The binder covers a patch on a DUF3888 domain-containing protein from Paenibacillus lycopersici, made up of several strands, an adjoining loop and a leucine-rich helix near the N-terminus. It is a 71-residue minibinder that meets this surface with its first and third helices. Nothing here is measured: all structures are computed, and each outcome reflects an assessment of the modelled interface.

Target: MLLLLLLPHMEHELAKGYADVLKSPPMLYPYYVDVVNTERLNGFRGFSLRIVLDAVPTVGPHIAVGEDKFTFDISPIADVKLVRYEHVKGPDPSSFPPNYKDLLK

Starting binder: SDSYYNLKEASFMILIHSFRKNGGSASLRRAMRRARRMMKRMMARIAEEGDEELLENVEEIMREMEKLLNQ

Structure prediction before any mutation:
């Protein structure tokens, strides 16, 4: 449930971030996403939570293609805001199974 | 711990945003009523712990959820 709202935003950023290296946009499975930090933001305009997620996007039969970090601000009232996207690493062609290397550009 | 409350609050906010985006289906209303019961228990525990700021944060989420359930 935690990721239902966030996955579409994350997949949108990944499609852009991997466009030059993958023939098709990668997918996120919930078990490949970790919440690595949460922070309360209480300020003039009210309460929100800042959430940092670490994701391993995949192609084909769950072949990991990288690692990416996302920072979102979530509140009960305002729309979800992507504060930061960071591509950490990948893809590494040498880690692909031989049958699936043609998914790389 | 603080991580537990943060993740629970994030989950409750997700329900609110889902309700706004997709409307109040019967299953989504049931999930929100269940979350409301859970939040009341959390608020009682938080009040016993004396964390007024956390209590105010959970109360803000609860108010928004009540508003949506009463539509």
């Amino acid at each position: 449930m935690l990721l239902l709202l966030l996955l579409p935003h994350m997949e949108h950023e990944l499609a852009k971030g991997y466009a030059d290296v993958l023939k098709s946009p990668p997918m996120l499975y919930p078990y490949y996403v970790d919440v690595v930090n949460t922070e309360r933001l209480n300020g003039f305009r009210g309460f929100s939570l800042r959430i940092v997620l670490d994701a391993v996007p995949t192609v084909g039969p769950h072949i990991a293609v990288g690692e990416d970090k996302f920072t979102f601000d979530i509140s009960p009232i305002a729309d979800v805001k992507l504060v930061r996207y960071e591509h950490v690493k990948g893809p590494d062609p040498s880690s692909f199974p031989p049958n699936y290397k043609d998914l790389l550009k | 711990s603080d991580s537990y409350y943060n993740l629970k609050e994030a989950s409750f906010m997700i329900l609110i945003h889902s309700f706004r985006k997709n409307g109040g289906s019967a299953s989504l209303r049931r999930a929100m009523r269940r979350a409301r019961r859970m939040m009341k228990r959390m608020m009682a525990r938080i009040a016993e712990e004396g964390d007024e700021e956390l209590l105010e944060n959970v109360e803000e989420i609860m108010r928004e959820m009540e508003k949506l359930l009463n539509q």

Edits always refer to the binder. Each round builds on the current lead, initially the starting design, and is compared with it.

Round 1 tries L15→M, which ranks about level and is not kept. Neither side chain holds a steady contact with the target, so swapping one hydrophobic residue for another in this part of helix 1 probably matters little.

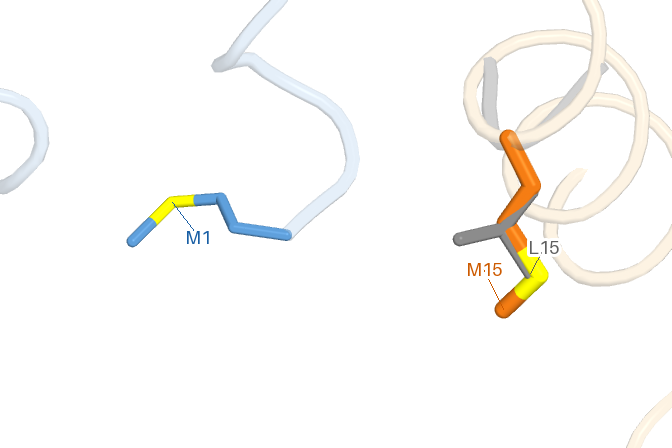
L15→M near target M1, with the old side chain in gray, the new one in orange and target residues in blue. Throughout, dashed lines are the polar contacts of just the one model drawn; the text follows the consensus of the predictions, so the two can differ.

Round 2, M13→I + I14→L + H17→L + N57→D, leaves computed binding essentially unchanged, and the current lead stays. Binder I13 loses methionine's reach to target F47 and L49, L14 shifts from target L2 toward L6 and I74, and L17 gives up a hydrogen bond to the target S75 backbone. Meanwhile, binder D57 and K21 form salt bridges with target R40 and D79, respectively. Gains and losses may cancel.

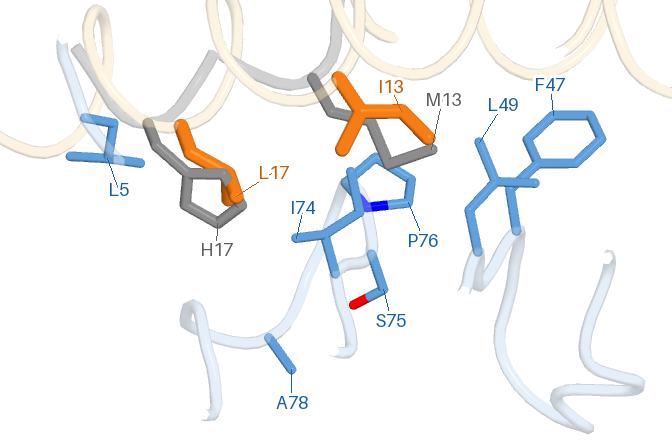
M13→I and H17→L, with target residues including F47, L49, I74 and S75.

Round 3 is N6→Q, and predicted affinity falls. Binder N6, in helix 1, hydrogen-bonds to target T38 and R40 while resting against L49. The glutamine variant cannot be placed reliably and is dropped. It keeps the amide but adds a carbon, which suggests that reach matters here.

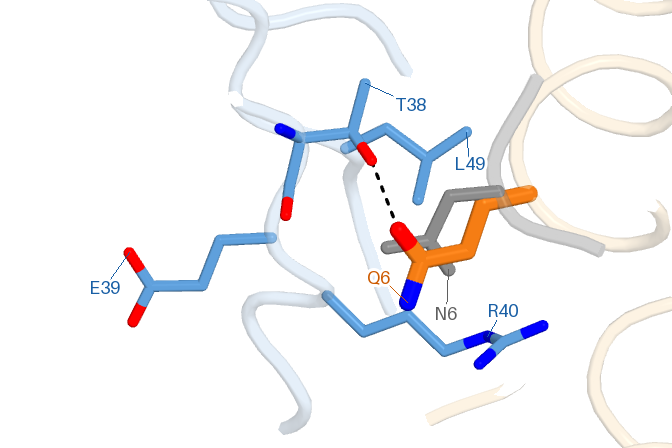
N6→Q beside target T38, E39, R40 and L49.

In round 4, N6→K + E60→G + E64→D comes out behind in the prediction and is discarded. The set replaces that same asparagine and cuts back two helix 3 glutamates that lie against target P76. Lysine could repel target R40, and glycine tends to loosen helices, but the modelled pose is too uncertain to confirm either idea.

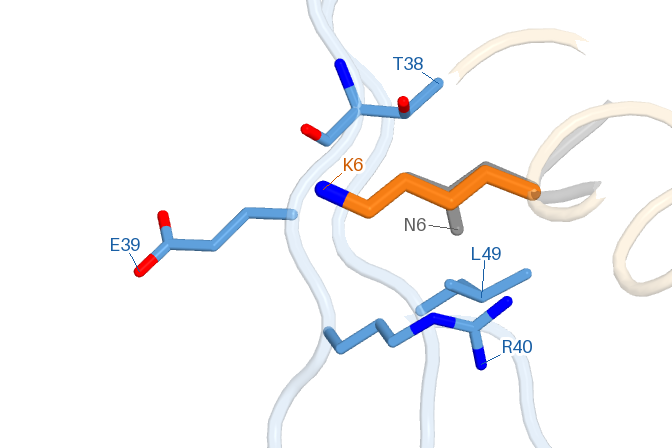
N6→K, laid onto the earlier design's pose, with target T38, R40 and L49.

Round 5 combines L7→F + L15→A + E53→K + E64→S and ranks lower, so the current lead stands. In that lead, binder L7 touches target V35, E53 hydrogen-bonds to target N42, and E64 meets target P76. The variant has no dependable pose, and no single edit can be blamed.

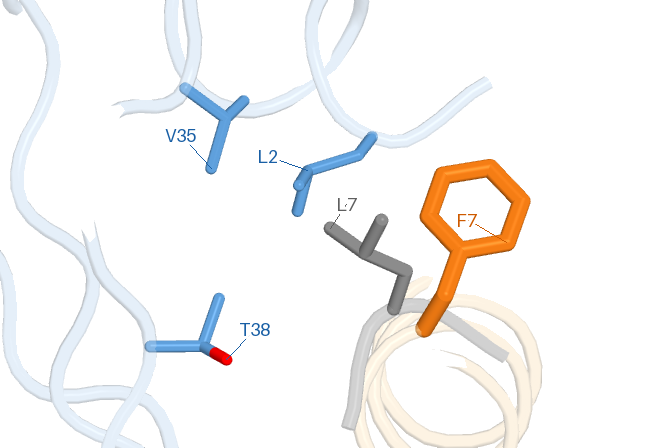
L7→F with target L2, V35 and T38.

Round 6 takes H17→L alone, which is predicted to destabilize the complex and is not adopted. Leucine cannot reproduce the histidine's hydrogen bond to the target S75 backbone, a plausible cost, although the new pose is uncertain. The same edit was part of the tie in round 2, where its companions may have compensated.

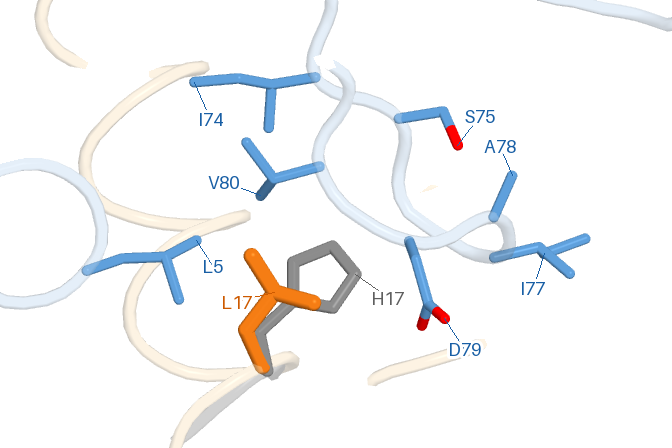
H17→L, laid onto the earlier design's pose, with target residues including S75, D79 and V80.

With S3→E + L7→R + M13→I in round 7, computed binding goes up, and this becomes the current lead. The three helix 1 positions keep their partners: E3 grazes target T38, R7 lies against target V35, and I13 fills the same site between target F47, L49, I74, S75 and P76. Such similar contacts do not explain the gain, which belongs to the set as a whole.

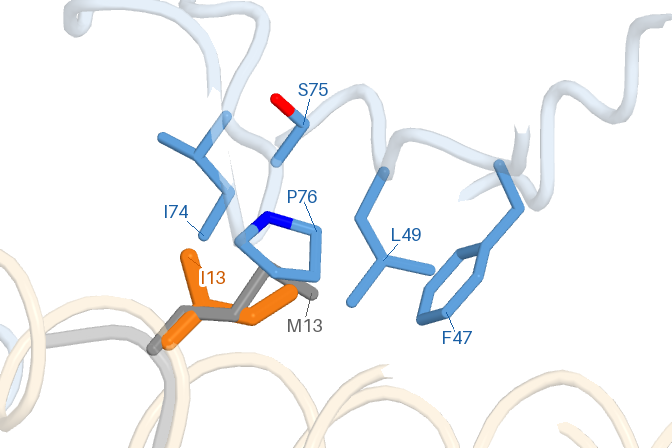
M13→I among target F47, L49, I74, S75 and P76.

Round 8 makes the single edit I14→L, and predicted affinity rises sharply. The side chain moves from target L2 and L5 to L6 and I74, while binder S11 picks up target L2 and binder H17 picks up target V80. Leucine branches farther from the backbone than isoleucine and suits helices better, which may let helix 1 settle more comfortably. The edit carries forward.

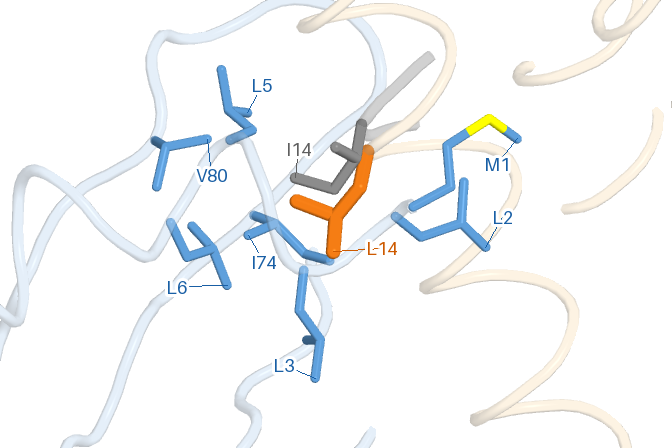
I14→L with target residues including L2, L5, L6, I74 and V80.

Round 9, E9→M, comes out ahead in the prediction and is kept. Binder E9 formed a salt bridge with target R40, whereas methionine lies against R40, F47 and L49. A flexible nonpolar chain seems to suit this partly hydrophobic spot better than a carboxylate. Target R40 also finds a new salt-bridge partner in binder D2, which may offset the lost one.

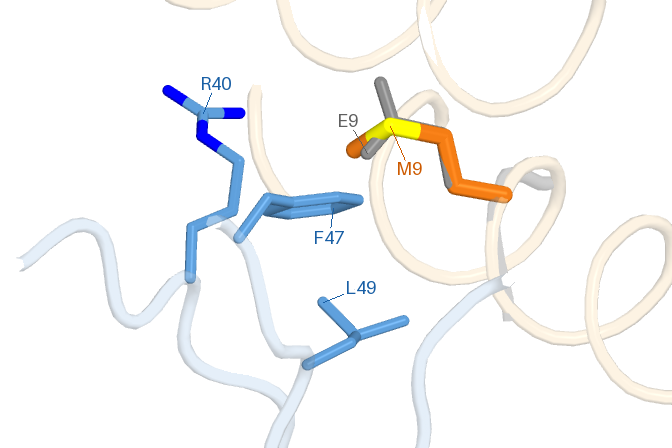
E9→M beside target R40, F47 and L49.

For D2→I + A10→V + I13→V + L14→R in round 10, computed binding drops steeply, and the set is rejected. It removes the acid paired with target R40, crowds position 10, shortens position 13 and puts a charge where binder L14 touched target L2, L6 and I74. Any of these could hurt, and there is no trustworthy pose to separate them.

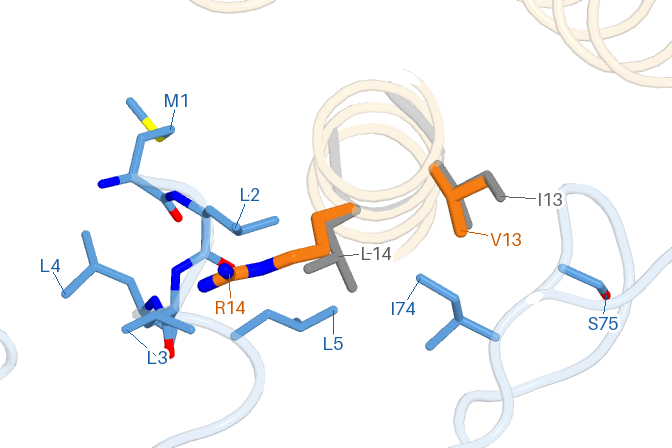
I13→V and L14→R, laid onto the earlier design's pose, with target residues including L2, L5, I74 and S75.

Round 11 tries R7→Y, which ranks lower, so arginine stays. In the current lead, binder R7 both touches target V35 and hydrogen-bonds to its backbone. Tyrosine touches target V35 and T38 but lacks that bond, suggesting that extra surface contact does not replace a well-placed donor.

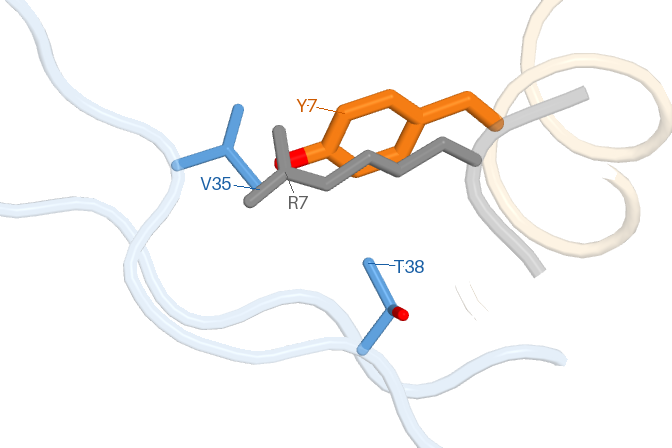
R7→Y next to target V35 and T38.

Round 12 brings I16→V + K21→F + N57→S, and predicted affinity falls, leaving the current lead in place. Binder positions 16 and 21 have little contact with the target before or after. In helix 3, S57 still meets target F47 but loses the hydrogen bond to target N42, which binder E53 also stops touching. That weakened edge may contribute, though N57→S is not tested alone.

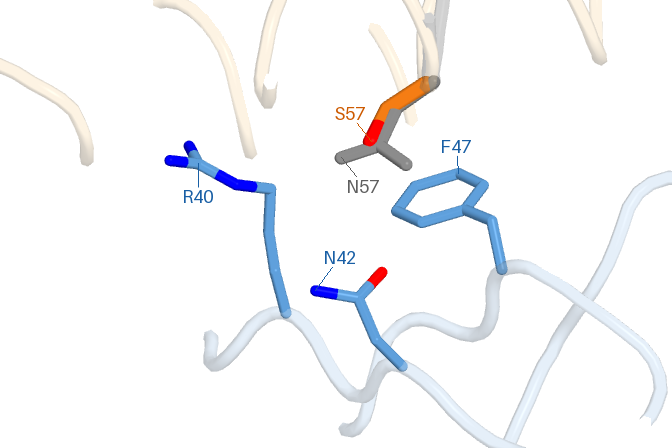
N57→S with target R40, N42 and F47.

In round 13, E3→M + A10→R + D51→Q + E60→G comes out far behind in the prediction and is set aside. Binder E3 had hydrogen-bonded to target T38, E60 had rested on target P76, and A10 had faced target L2, L49, I51 and I74. Arginine looks ill-suited to that greasy hollow, but this is a guess from four simultaneous edits and an unresolved pose.

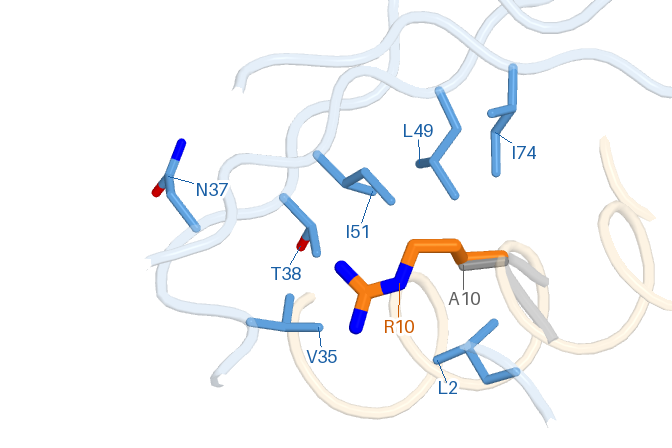
A10→R, laid onto the earlier design's pose, with target residues including L2, L49, I51 and I74.

Round 14 is H17→R. Computed binding goes down, and histidine is retained. Arginine gains a salt bridge to target D79 and hydrogen-bonds to the target backbone at I77 and A78, but it gives up the S75 bond and the contacts with target L5 and V80. The compact ring apparently fits this loop better than a long charged chain.

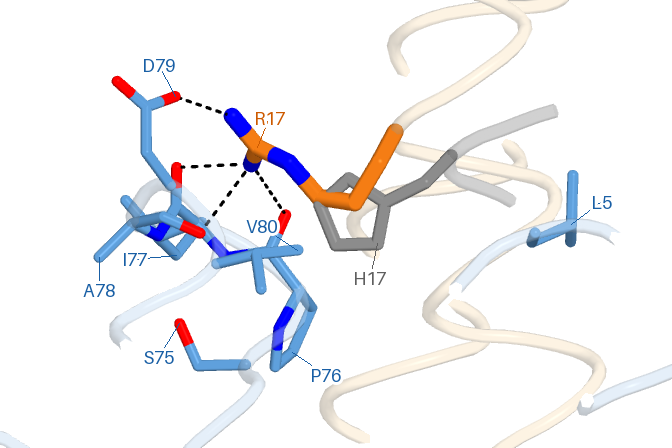
H17→R with target residues including S75, I77, A78, D79 and V80.

Round 15, E64→D, is predicted to destabilize the complex and is not kept. Binder E64 reaches target P76 and I77, while aspartate reaches only P76, and binder H17 also loses touch with target V80. The charge is unchanged, so shorter reach or aspartate's weaker preference for helices is the likely cause.

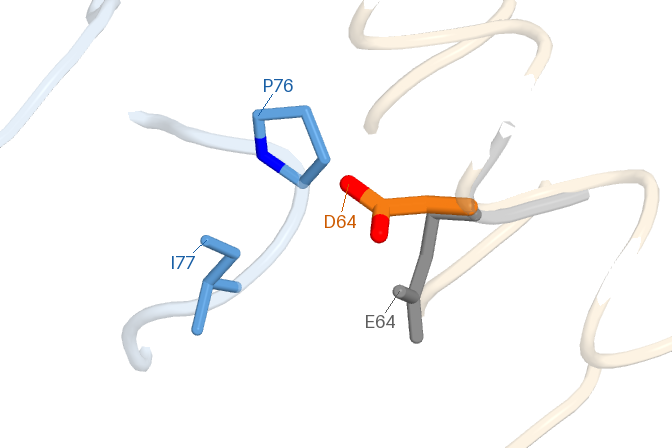
E64→D beside target P76 and I77.

Round 16 combines Y5→R + A10→L + F12→W + I46→V, which ranks higher and becomes the current lead. Only position 10 touches the target steadily, with leucine now seated against target L49 and I51, which alanine only brushed. Binder R20 gains contact and a backbone hydrogen bond with target I77, although binder L14 loses target L6 and I74. Filling the hollow is an appealing explanation, but the other three edits could act through the binder's fold.

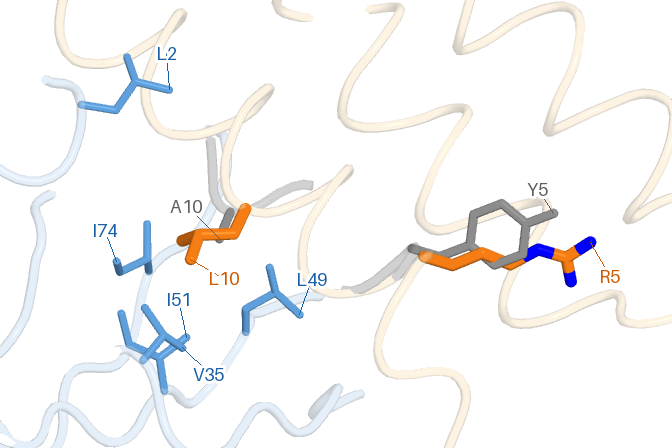
A10→L and Y5→R, with target L2, V35, L49, I51 and I74.

With D2→E + R7→K + H17→N in round 17, predicted affinity falls, and the current lead holds. Binder E2 forms a salt bridge with target R40, but K7 lacks arginine's bond to the target V35 backbone and N17 lacks histidine's bond to the target S75 backbone. Binder R20 also loses its bond to target I77. These losses plausibly outweigh the new charge pair.

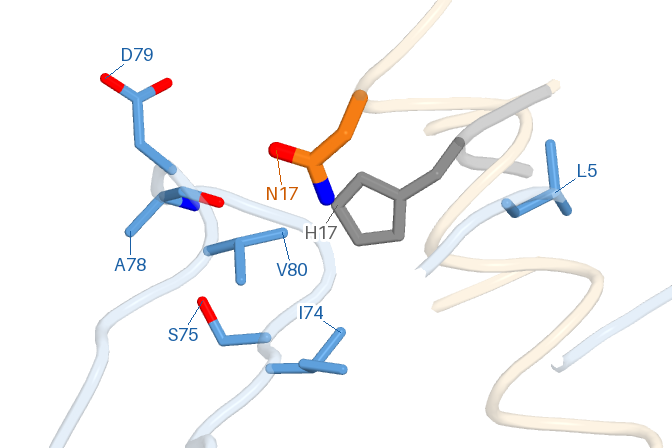
H17→N with target residues including S75, A78, D79 and V80.

The best design overall is the one from round 16, which ranks far above the start in the prediction and has a confidently modelled interface. It carries S3→E + Y5→R + L7→R + E9→M + A10→L + F12→W + M13→I + I14→L + I46→V.

Final binder: SDEYRNRKMLSWILLIHSFRKNGGSASLRRAMRRARRMMKRMMARVAEEGDEELLENVEEIMREMEKLLNQ

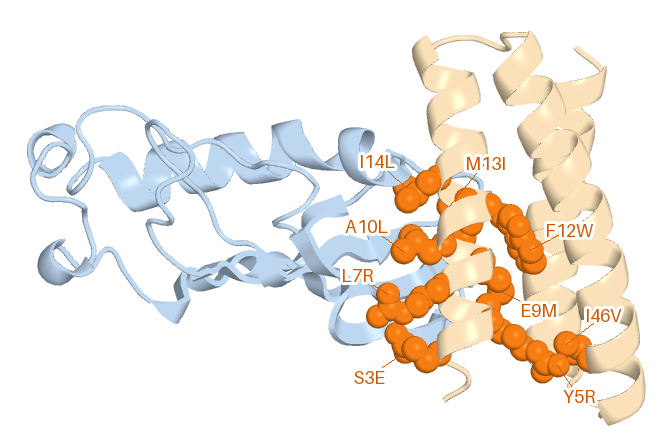
The whole final complex, with the target in pale blue, the binder in pale orange and side chains that differ from the start as orange spheres.

On this target, the predictions favor a nonpolar strip along binder helix 1: M9 against target R40, L10 against target L49 and I51, I13 between target F47, L49, I74 and P76, and L14 by the target's leucine-rich helix. Single edits support methionine at 9 and leucine at 14, while the choices at 10 and 13 rest on combined edits.

Around that strip, the models favor polar side chains with the right reach. These are binder N6 for target T38 and R40, R7 for the target V35 backbone, H17 for the target S75 backbone, and R20 for the target backbone at P76 and I77. Helix 3 completes the interface, with N57 at target N42 and F47, I61 at target F47, and full-length glutamates at 60 and 64 beside target P76.

The predictions argue against lengthening binder N6, shortening E64, or giving up the backbone hydrogen bonds of R7 and H17. More tentatively, they disfavor arginine at 10 or 14 and glycine at 60. An added salt bridge is no guarantee of better computed binding, especially when it costs close packing or a bond to the target's backbone.